# Fitting a nanobody to a NIPSNAP protein

Aromatic rings favor being buried, while charged groups resist losing their water unless a partner replaces it. This site on a NIPSNAP family protein from Rhizobium mixes the two, so a binder must accommodate both at once.

The target sequence: MITCHLRYIIDAYKIAEFEDYARRWIPIVNRMGGTHHGYFLPSEGASNVAVALFSFPSFTAYEAYRNRMAADAECQATLELEAKNRSIISYERSFMRPVLG

The starting nanobody: QVQLQESGGGLVQAGGSLRLSCAASAALSLFVLVGWYRQAPGKERAAAAAASRGGDTDAADSVKGRFTISRDNAKNTVYLQMNSLKPEDTAVYYCAAEDSRRIGGRYWGQGTQVTVSS

In silico complex, binder last:
Amino acid sequence: MITCHLRYIIDAYKIAEFEDYARRWIPIVNRMGGTHHGYFLPSEGASNVAVALFSFPSFTAYEAYRNRMAADAECQATLELEAKNRSIISYERSFMRPVLG
Amino acid sequence: QVQLQESGGGLVQAGGSLRLSCAASAALSLFVLVGWYRQAPGKERAAAAAASRGGDTDAADSVKGRFTISRDNAKNTVYLQMNSLKPEDTAVYYCAAEDSRRIGGRYWGQGTQVTVSS
């Protein structure tokens, strides 16, 4: 089991756009063999940092998801919408070993 | 622009071994995940092996125990050691790398042919 961690620097004036992006992405990951643990948006603290976490059984399962994304219309539409909205200033992807109880 | 270049493909007898190399034009430390894919005639491209920047690796069930991915950060090169090769391993093998900071994007090599004869 591996967990993909995404740390976003977002435009604080576009939180609603980023939230829409996040809501679209959660079911996509879930139907492509992953488990999405959710997006975590600013509440108290830095106004422009968000985090997302989702898991796959292995790196090769994550790679299969990435390959399927390229051909999926909903994924491409979501990426195109974000390219238009520009709610994400930057992000960093990393992988972690989960401990889930 | 990052470029990936595979080498080491060729014709090999069943039961034999090959080592594929993938030279990157940038430091491997920039890639959170590197991997090898293969595409057999008439099949979809499928992941064969992957390695994280931190050194964790895995392989697809169909090749587990026979294929091993490794990284040489000093040479900016990713390897795939393929042992106990079978005719069904015949495919074009592609190197891929994922930047930690690029949305939706990854880098692909041009591919190298591996042919396993009976």

Numbering runs sequentially along each chain, without an antibody scheme. All structures and binding effects here come from computation, not experiment. Each variant is built on and compared with the template, the best design so far.

## 1. Lysine at 106

Arg106, in the binder's CDR3 loop, forms a salt bridge with target Glu63 and lies against the like-charged target Arg66. Will the target be bound less tightly with lysine in its place?

No, about as tightly, the prediction says, so the template stays. Lysine keeps the salt bridge and leaves Arg66, a difference that seems to matter little.

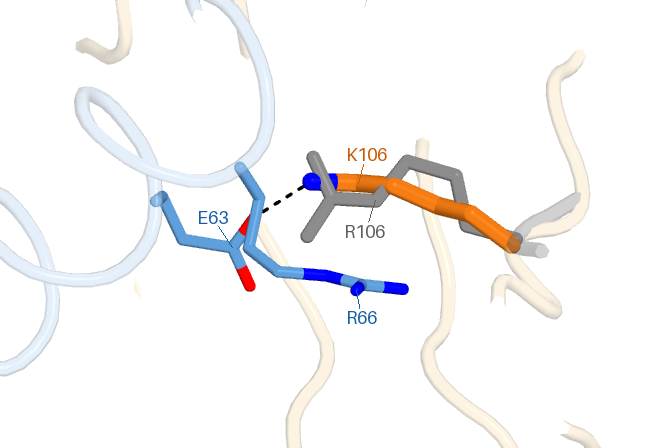
Lysine (orange) in place of Arg106 (gray), with target Glu63 and Arg66 (blue). Dashes in these pictures mark polar contacts in a single prediction; a bond that most other predictions lack is treated as absent in the text.

## 2. Tyrosine at 101

The binder's Arg101, in CDR3, rests against target Glu92. Does tyrosine in place of Arg101 affect predicted binding?

It doesn't appear to, and the change is dropped. Tyrosine rests on the same glutamate, suggesting that this contact needs no positive charge.

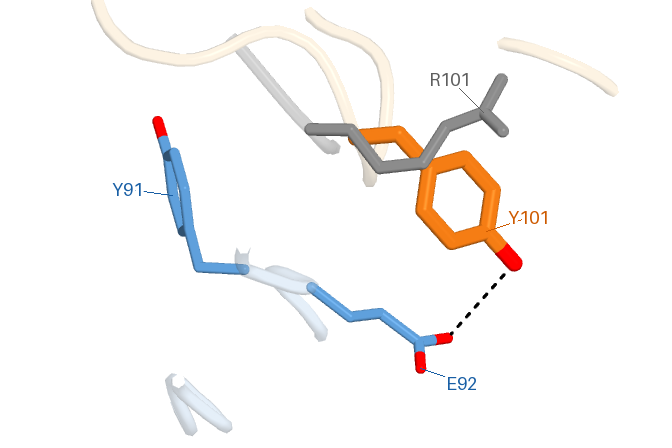
Tyrosine in place of Arg101, with target Tyr91 and Glu92.

## 3. Glutamate at 106

Would glutamate in place of binder Arg106, reversing the charge that pairs with target Glu63, be expected to raise or lower binding?

Neither, most likely, and arginine stays. The salt bridge disappears and glutamate only grazes target Arg66. The bridge apparently contributes little overall, as is common for ion pairs competing with water.

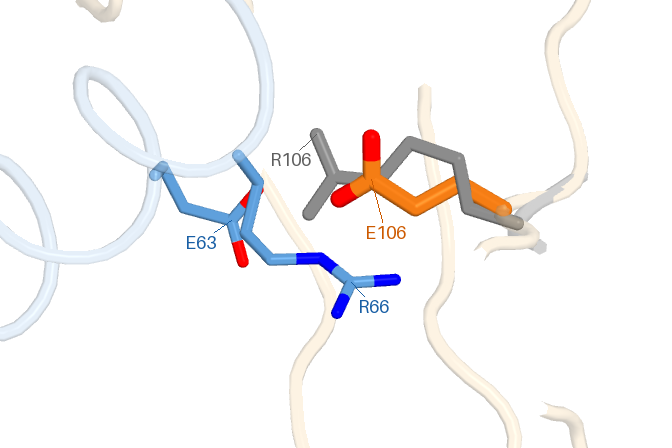
Glutamate in place of Arg106, with target Glu63 and Arg66.

## 4. Phenylalanine at 98

Binder Glu98, in CDR3, sits near the target's Glu63, hydrogen-bonds to its Tyr62, and forms salt bridges with its Arg66 and Arg93. Will phenylalanine in place of Glu98 loosen predicted binding?

Yes, so it is set aside. No reliable bound structure emerges, plausibly because a bulky, uncharged ring leaves both arginines without their partner.

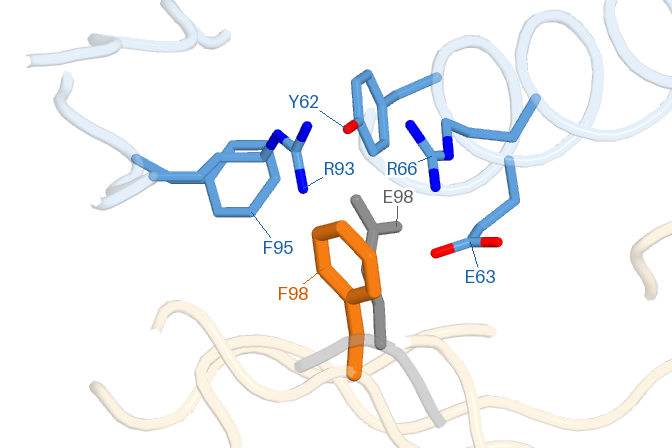
Phenylalanine in place of Glu98, with target Tyr62, Glu63, Arg66, Arg93 and Phe95.

## 5. Aspartate at 32

The binder's Val32, in CDR1, leans on target Phe95. Does aspartate in place of Val32 make a difference?

It seems to: predicted binding weakens, and valine stays. The variant cannot be placed on the target with confidence. Stripping water from a carboxylate to set it against a ring is probably too costly.

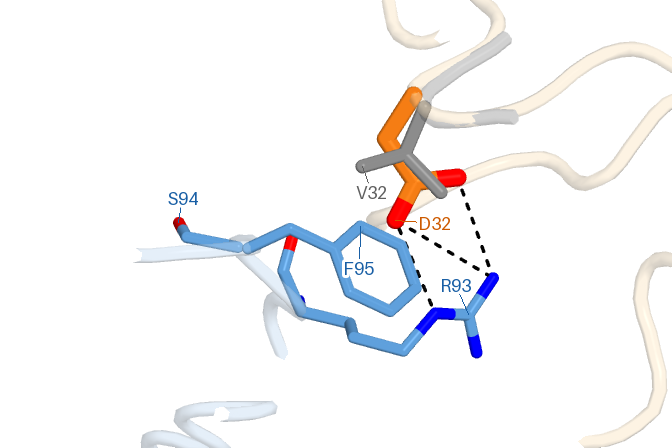
Aspartate in place of Val32, with target Arg93, Ser94 and Phe95.

## 6. Asparagine at 58

Binder Asp58, in CDR2, hydrogen-bonds to the backbone of target Phe59 and Thr60 and to the threonine's side chain. Would asparagine in place of Asp58 be expected to raise or lower binding?

Lower it, most likely, so aspartate is kept. The binding geometry becomes uncertain. These target residues lie at the start of a helix, where exposed backbone NH groups favor a negative acceptor, and a neutral amide is probably a poor substitute.

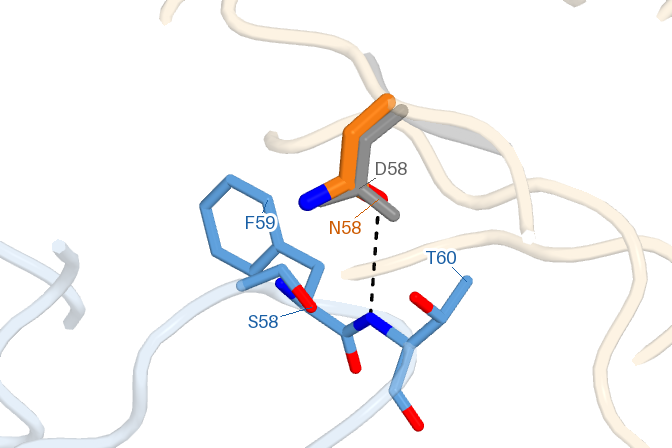
Asparagine in place of Asp58, with target Ser58, Phe59 and Thr60.

## 7. Isoleucine at 33

The binder's Leu33, in CDR1, nestles among target Phe59, Tyr62, Glu63 and Phe95. Will the target be held less tightly with isoleucine in its place?

No, about equally in the prediction, and leucine stays. Isoleucine reaches the same residues, so this aromatic patch seems to accept either branched shape.

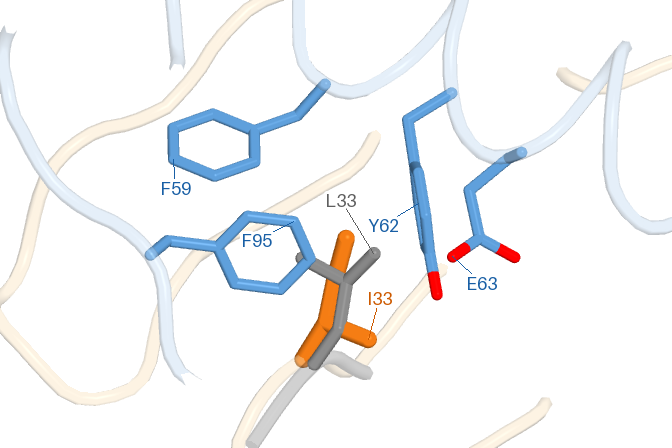
Isoleucine in place of Leu33, with target Phe59, Tyr62, Glu63 and Phe95.

## 8. Glutamate at 105

Binder Gly105, in CDR3, has no lasting contact with the target. Does glutamate in place of Gly105 affect predicted binding?

Apparently not, and the template stands. Glutamate brushes target Arg66 without forming a salt bridge.

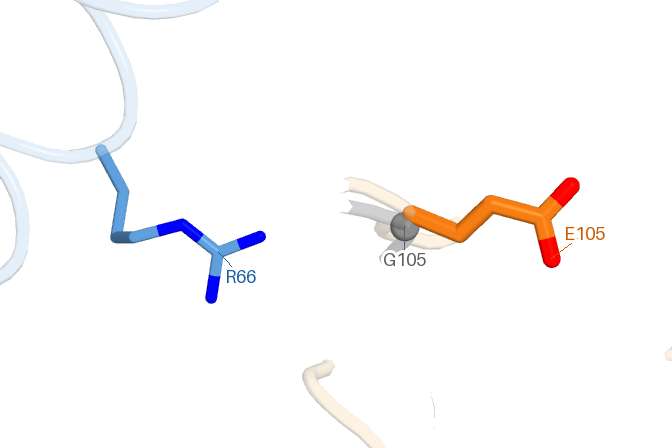
Glutamate in place of Gly105, with target Arg66.

## 9. Methionine at 33

Would methionine in place of binder Leu33, which touches target Phe59, Tyr62, Glu63 and Phe95, be expected to raise or lower binding?

Lower it, most likely, so leucine remains. Methionine keeps the phenylalanines but loses Tyr62 and Glu63. Its flexible, unbranched chain probably fits less snugly than leucine or isoleucine.

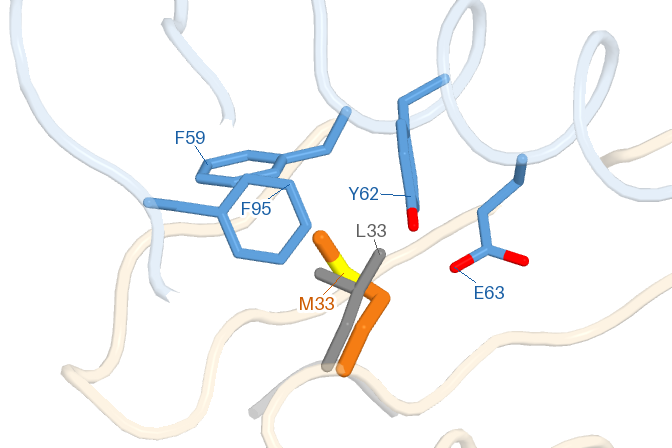
Methionine in place of Leu33, with target Phe59, Tyr62, Glu63 and Phe95.

## 10. Arginine at 105

Will predicted binding loosen with arginine in place of binder Gly105, which has no regular partner on the target?

No, it stays about level, and glycine is kept. Arginine finds no partner either. On this template, the position seems indifferent to charge.

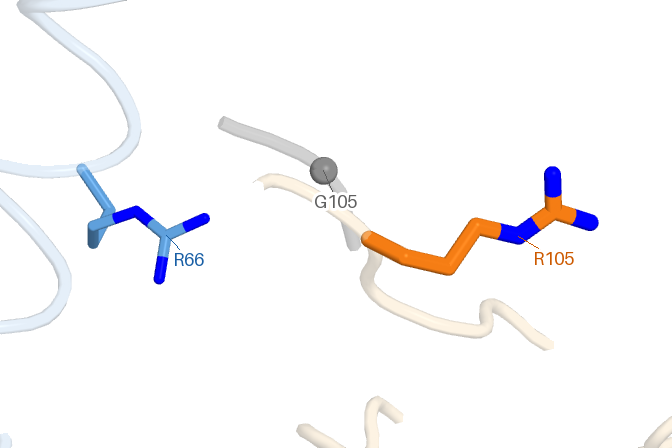
Arginine in place of Gly105, with target Arg66.

## 11. Glutamine at 100 and valine at 104

In CDR3, binder Ser100 pairs backbone to backbone with target Arg93, while binder Gly104 skims target Arg66 and Tyr91. Do glutamine in place of Ser100 and valine in place of Gly104 together affect binding?

They seem to: predicted binding improves, and this variant becomes the template. Glutamine keeps the backbone pairing and adds a hydrogen bond to target Glu92, while valine meets target Leu79. The backbone of binder Ile103 also bonds to target Arg66. Either the polar reach or the nonpolar contact could help, and their effects cannot be separated.

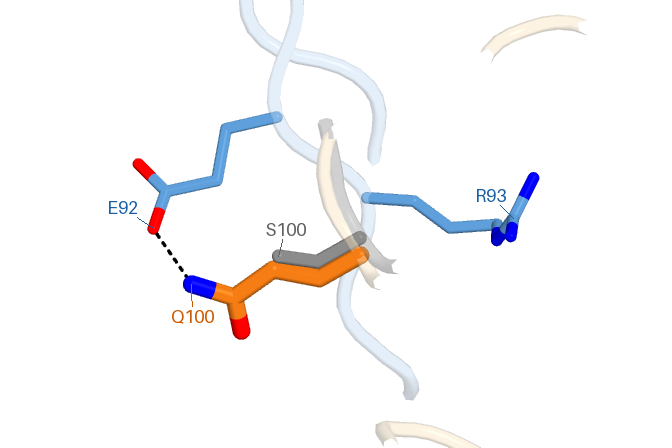
Glutamine in place of Ser100, with target Glu92 and Arg93.

## 12. Proline at 106

Binder Arg106 now bridges to target Glu63, lies against target Arg66 and hydrogen-bonds to target Asn67. Would proline in its place be expected to raise or lower binding?

Raise it, and by a lot, making this the new template. Proline merely grazes Arg66. Binder Arg45 gains a hydrogen bond to Asn67, but binder Tyr37 loses one to Glu63, so contacts alone don't explain the gain. Since flexible lysine and glutamate made little difference earlier, proline may help by stiffening CDR3 in a suitable shape.

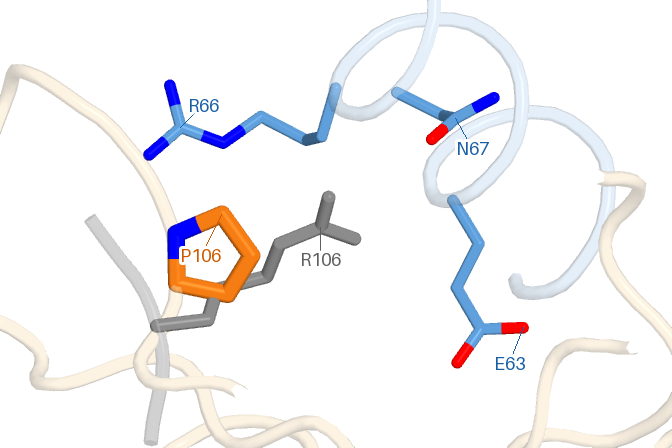
Proline in place of Arg106, with target Glu63, Arg66 and Asn67.

## 13. Alanine at 35

The binder's Gly35, in CDR1, hardly reaches target Glu63. Will the target be bound less tightly with alanine in place of Gly35?

No, more tightly by prediction, and alanine joins the template. Its methyl group settles against Glu63, binder Leu33 touches that glutamate again, and binder Tyr37 recovers its hydrogen bond to it. The methyl probably fills a small gap and steadies this arrangement.

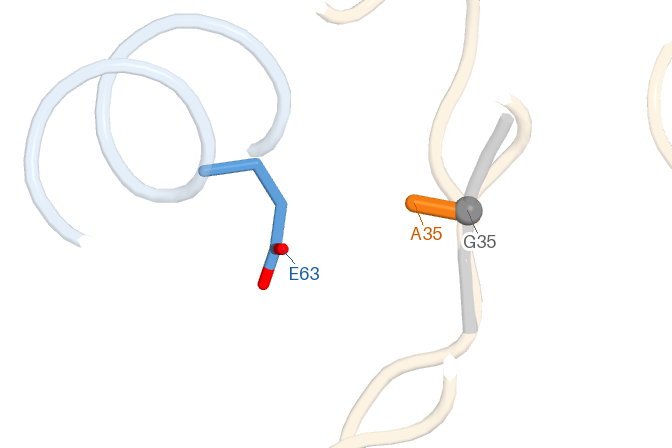
Alanine in place of Gly35, with target Glu63.

## 14. Glycine at 35 and 99

Binder Ala35 rests on target Glu63, and binder Asp99, in CDR3, hydrogen-bonds through its backbone to target Arg93. Does putting glycine in place of both affect binding?

It seems to: predicted binding weakens sharply, so neither change is kept. The alanine's packing is lost, along with the Leu33 and Tyr37 contacts it restored. Gly99 keeps the backbone bond. The drop looks larger than undoing alanine would explain, so Gly99 may also loosen the loop, though it is not tested alone.

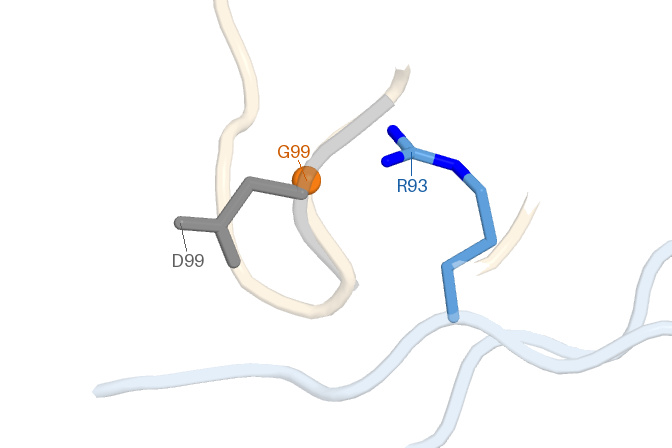
Glycine in place of Asp99, with target Arg93.

## 15. Aspartate at 105

Binder Gly105 now brushes target Arg66. Would aspartate in its place be expected to raise or lower binding?

Lower it, most likely, and glycine stays. Despite its opposite charge, aspartate only grazes the arginine too. The contacts offer no clear reason for the loss.

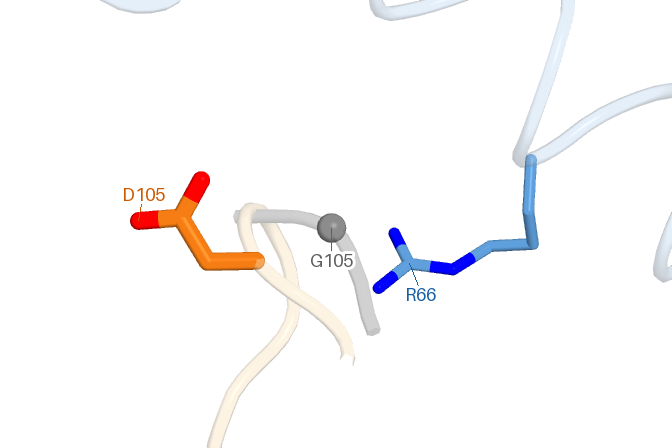
Aspartate in place of Gly105, with target Arg66.

## 16. Alanine at 105

Will alanine in place of binder Gly105, at the fringe of target Arg66, loosen predicted binding?

Yes, and it is discarded, although the contacts are unchanged. The earlier template tolerated glutamate and arginine here, so perhaps the loop, now carrying Val104 and Pro106, needs a backbone bend that glycine makes most easily.

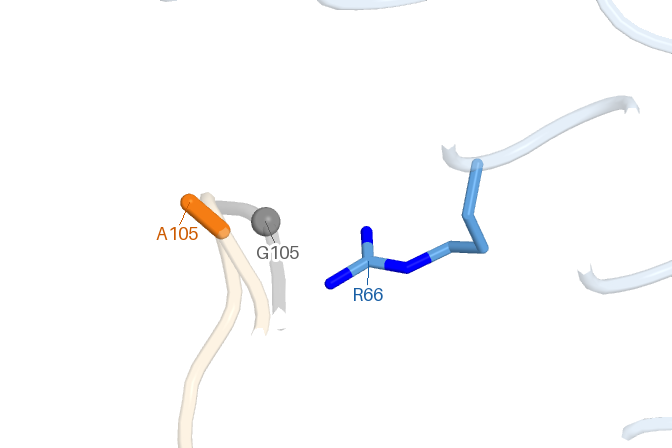
Alanine in place of Gly105, with target Arg66.

## 17. Threonine at 56

The binder's Asp56, in CDR2, lies against target Phe59. Does threonine in place of Asp56 affect binding?

It seems to: predicted binding weakens, so aspartate remains. Threonine touches the same ring, and the contacts leave the loss unexplained.

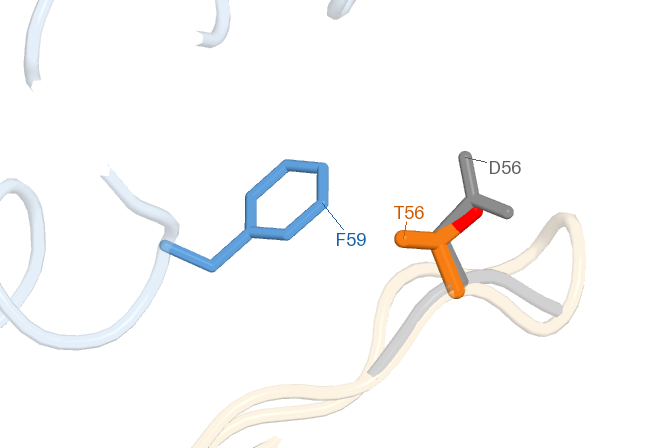
Threonine in place of Asp56, with target Phe59.

## 18. Leucine at 35 and serine at 102

Binder Ala35 sits against target Glu63, and the backbone of binder Arg102, in CDR3, bonds to target Arg93. Would leucine in place of Ala35, with serine in place of Arg102, be expected to raise or lower binding?

Lower it, most likely, and both are dropped. Leucine still touches Glu63, but binder Tyr37 loses its bond to that residue's backbone. Serine's backbone bonds to target Tyr91 instead of Arg93. Leucine may overfill the space, but either change could be responsible.

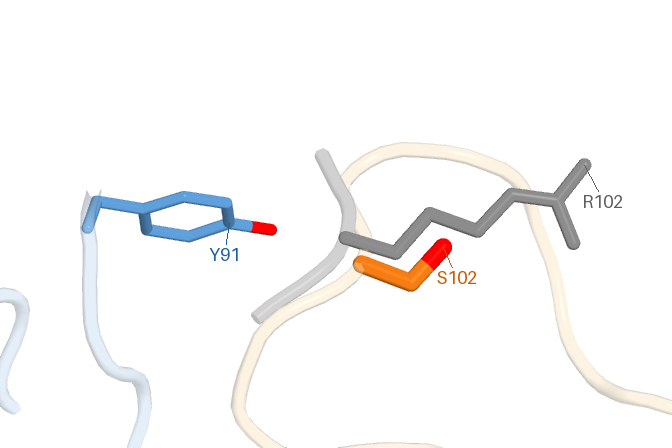
Serine in place of Arg102, with target Tyr91.

## 19. Phenylalanine at 33

Binder Leu33 still sits among target Phe59, Tyr62, Glu63 and Phe95. Will the target be bound less tightly with phenylalanine in its place?

Yes, far less tightly by prediction, so leucine stays. No dependable complex emerges. A rigid ring is probably too large for a space that suits leucine and isoleucine.

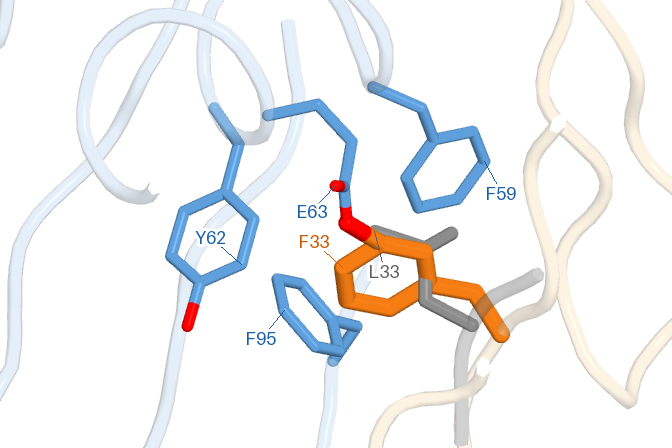
Phenylalanine in place of Leu33, with target Phe59, Tyr62, Glu63 and Phe95.

## What this target wants

The best design is variant 13, carrying Ala35, Gln100, Val104 and Pro106. It has a confidently modelled interface and is predicted to bind far better than the starting nanobody.

Its sequence: QVQLQESGGGLVQAGGSLRLSCAASAALSLFVLVAWYRQAPGKERAAAAAASRGGDTDAADSVKGRFTISRDNAKNTVYLQMNSLKPEDTAVYYCAAEDQRRIVGPYWGQGTQVTVSS

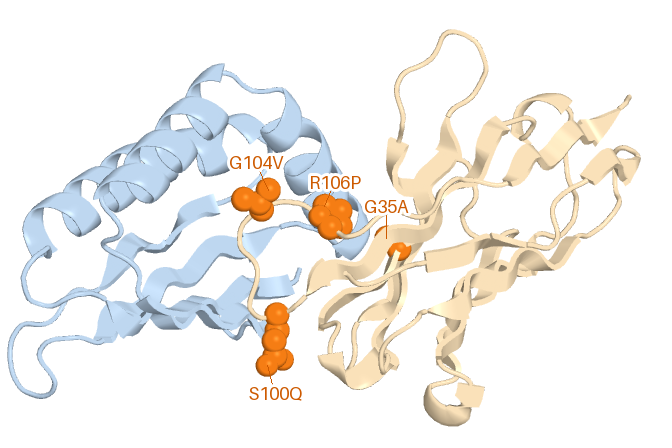
The whole final complex, with the target pale blue, the binder pale orange and side chains that differ from the start as orange spheres.

The predictions favor compact, branched, nonpolar side chains against the target's rings: valine at binder position 32, and leucine or isoleucine at 33. They favor carboxylates where several partners converge, with binder Glu98 between target Arg66 and Arg93, and binder Asp58 at the start of the target's helix. Binder Ala35 supplies a small contact with target Glu63, beside the hydrogen bonds from framework Tyr37 and Arg45 to target Glu63 and Asn67. Aspartate is preferred to threonine at 56.

In CDR3, which meets target Arg93 through its backbone, they favor Gln100 and Val104 as a pair, followed by Gly105 and Pro106. Charge at 101 or 106 appears dispensable.

The predictions argue against aspartate at 32, methionine or phenylalanine at 33, removing the carboxylate at 58 or 98, and replacing Gly105 once its neighbors are valine and proline. They also disfavor glycine at both 35 and 99, and Leu35 combined with Ser102.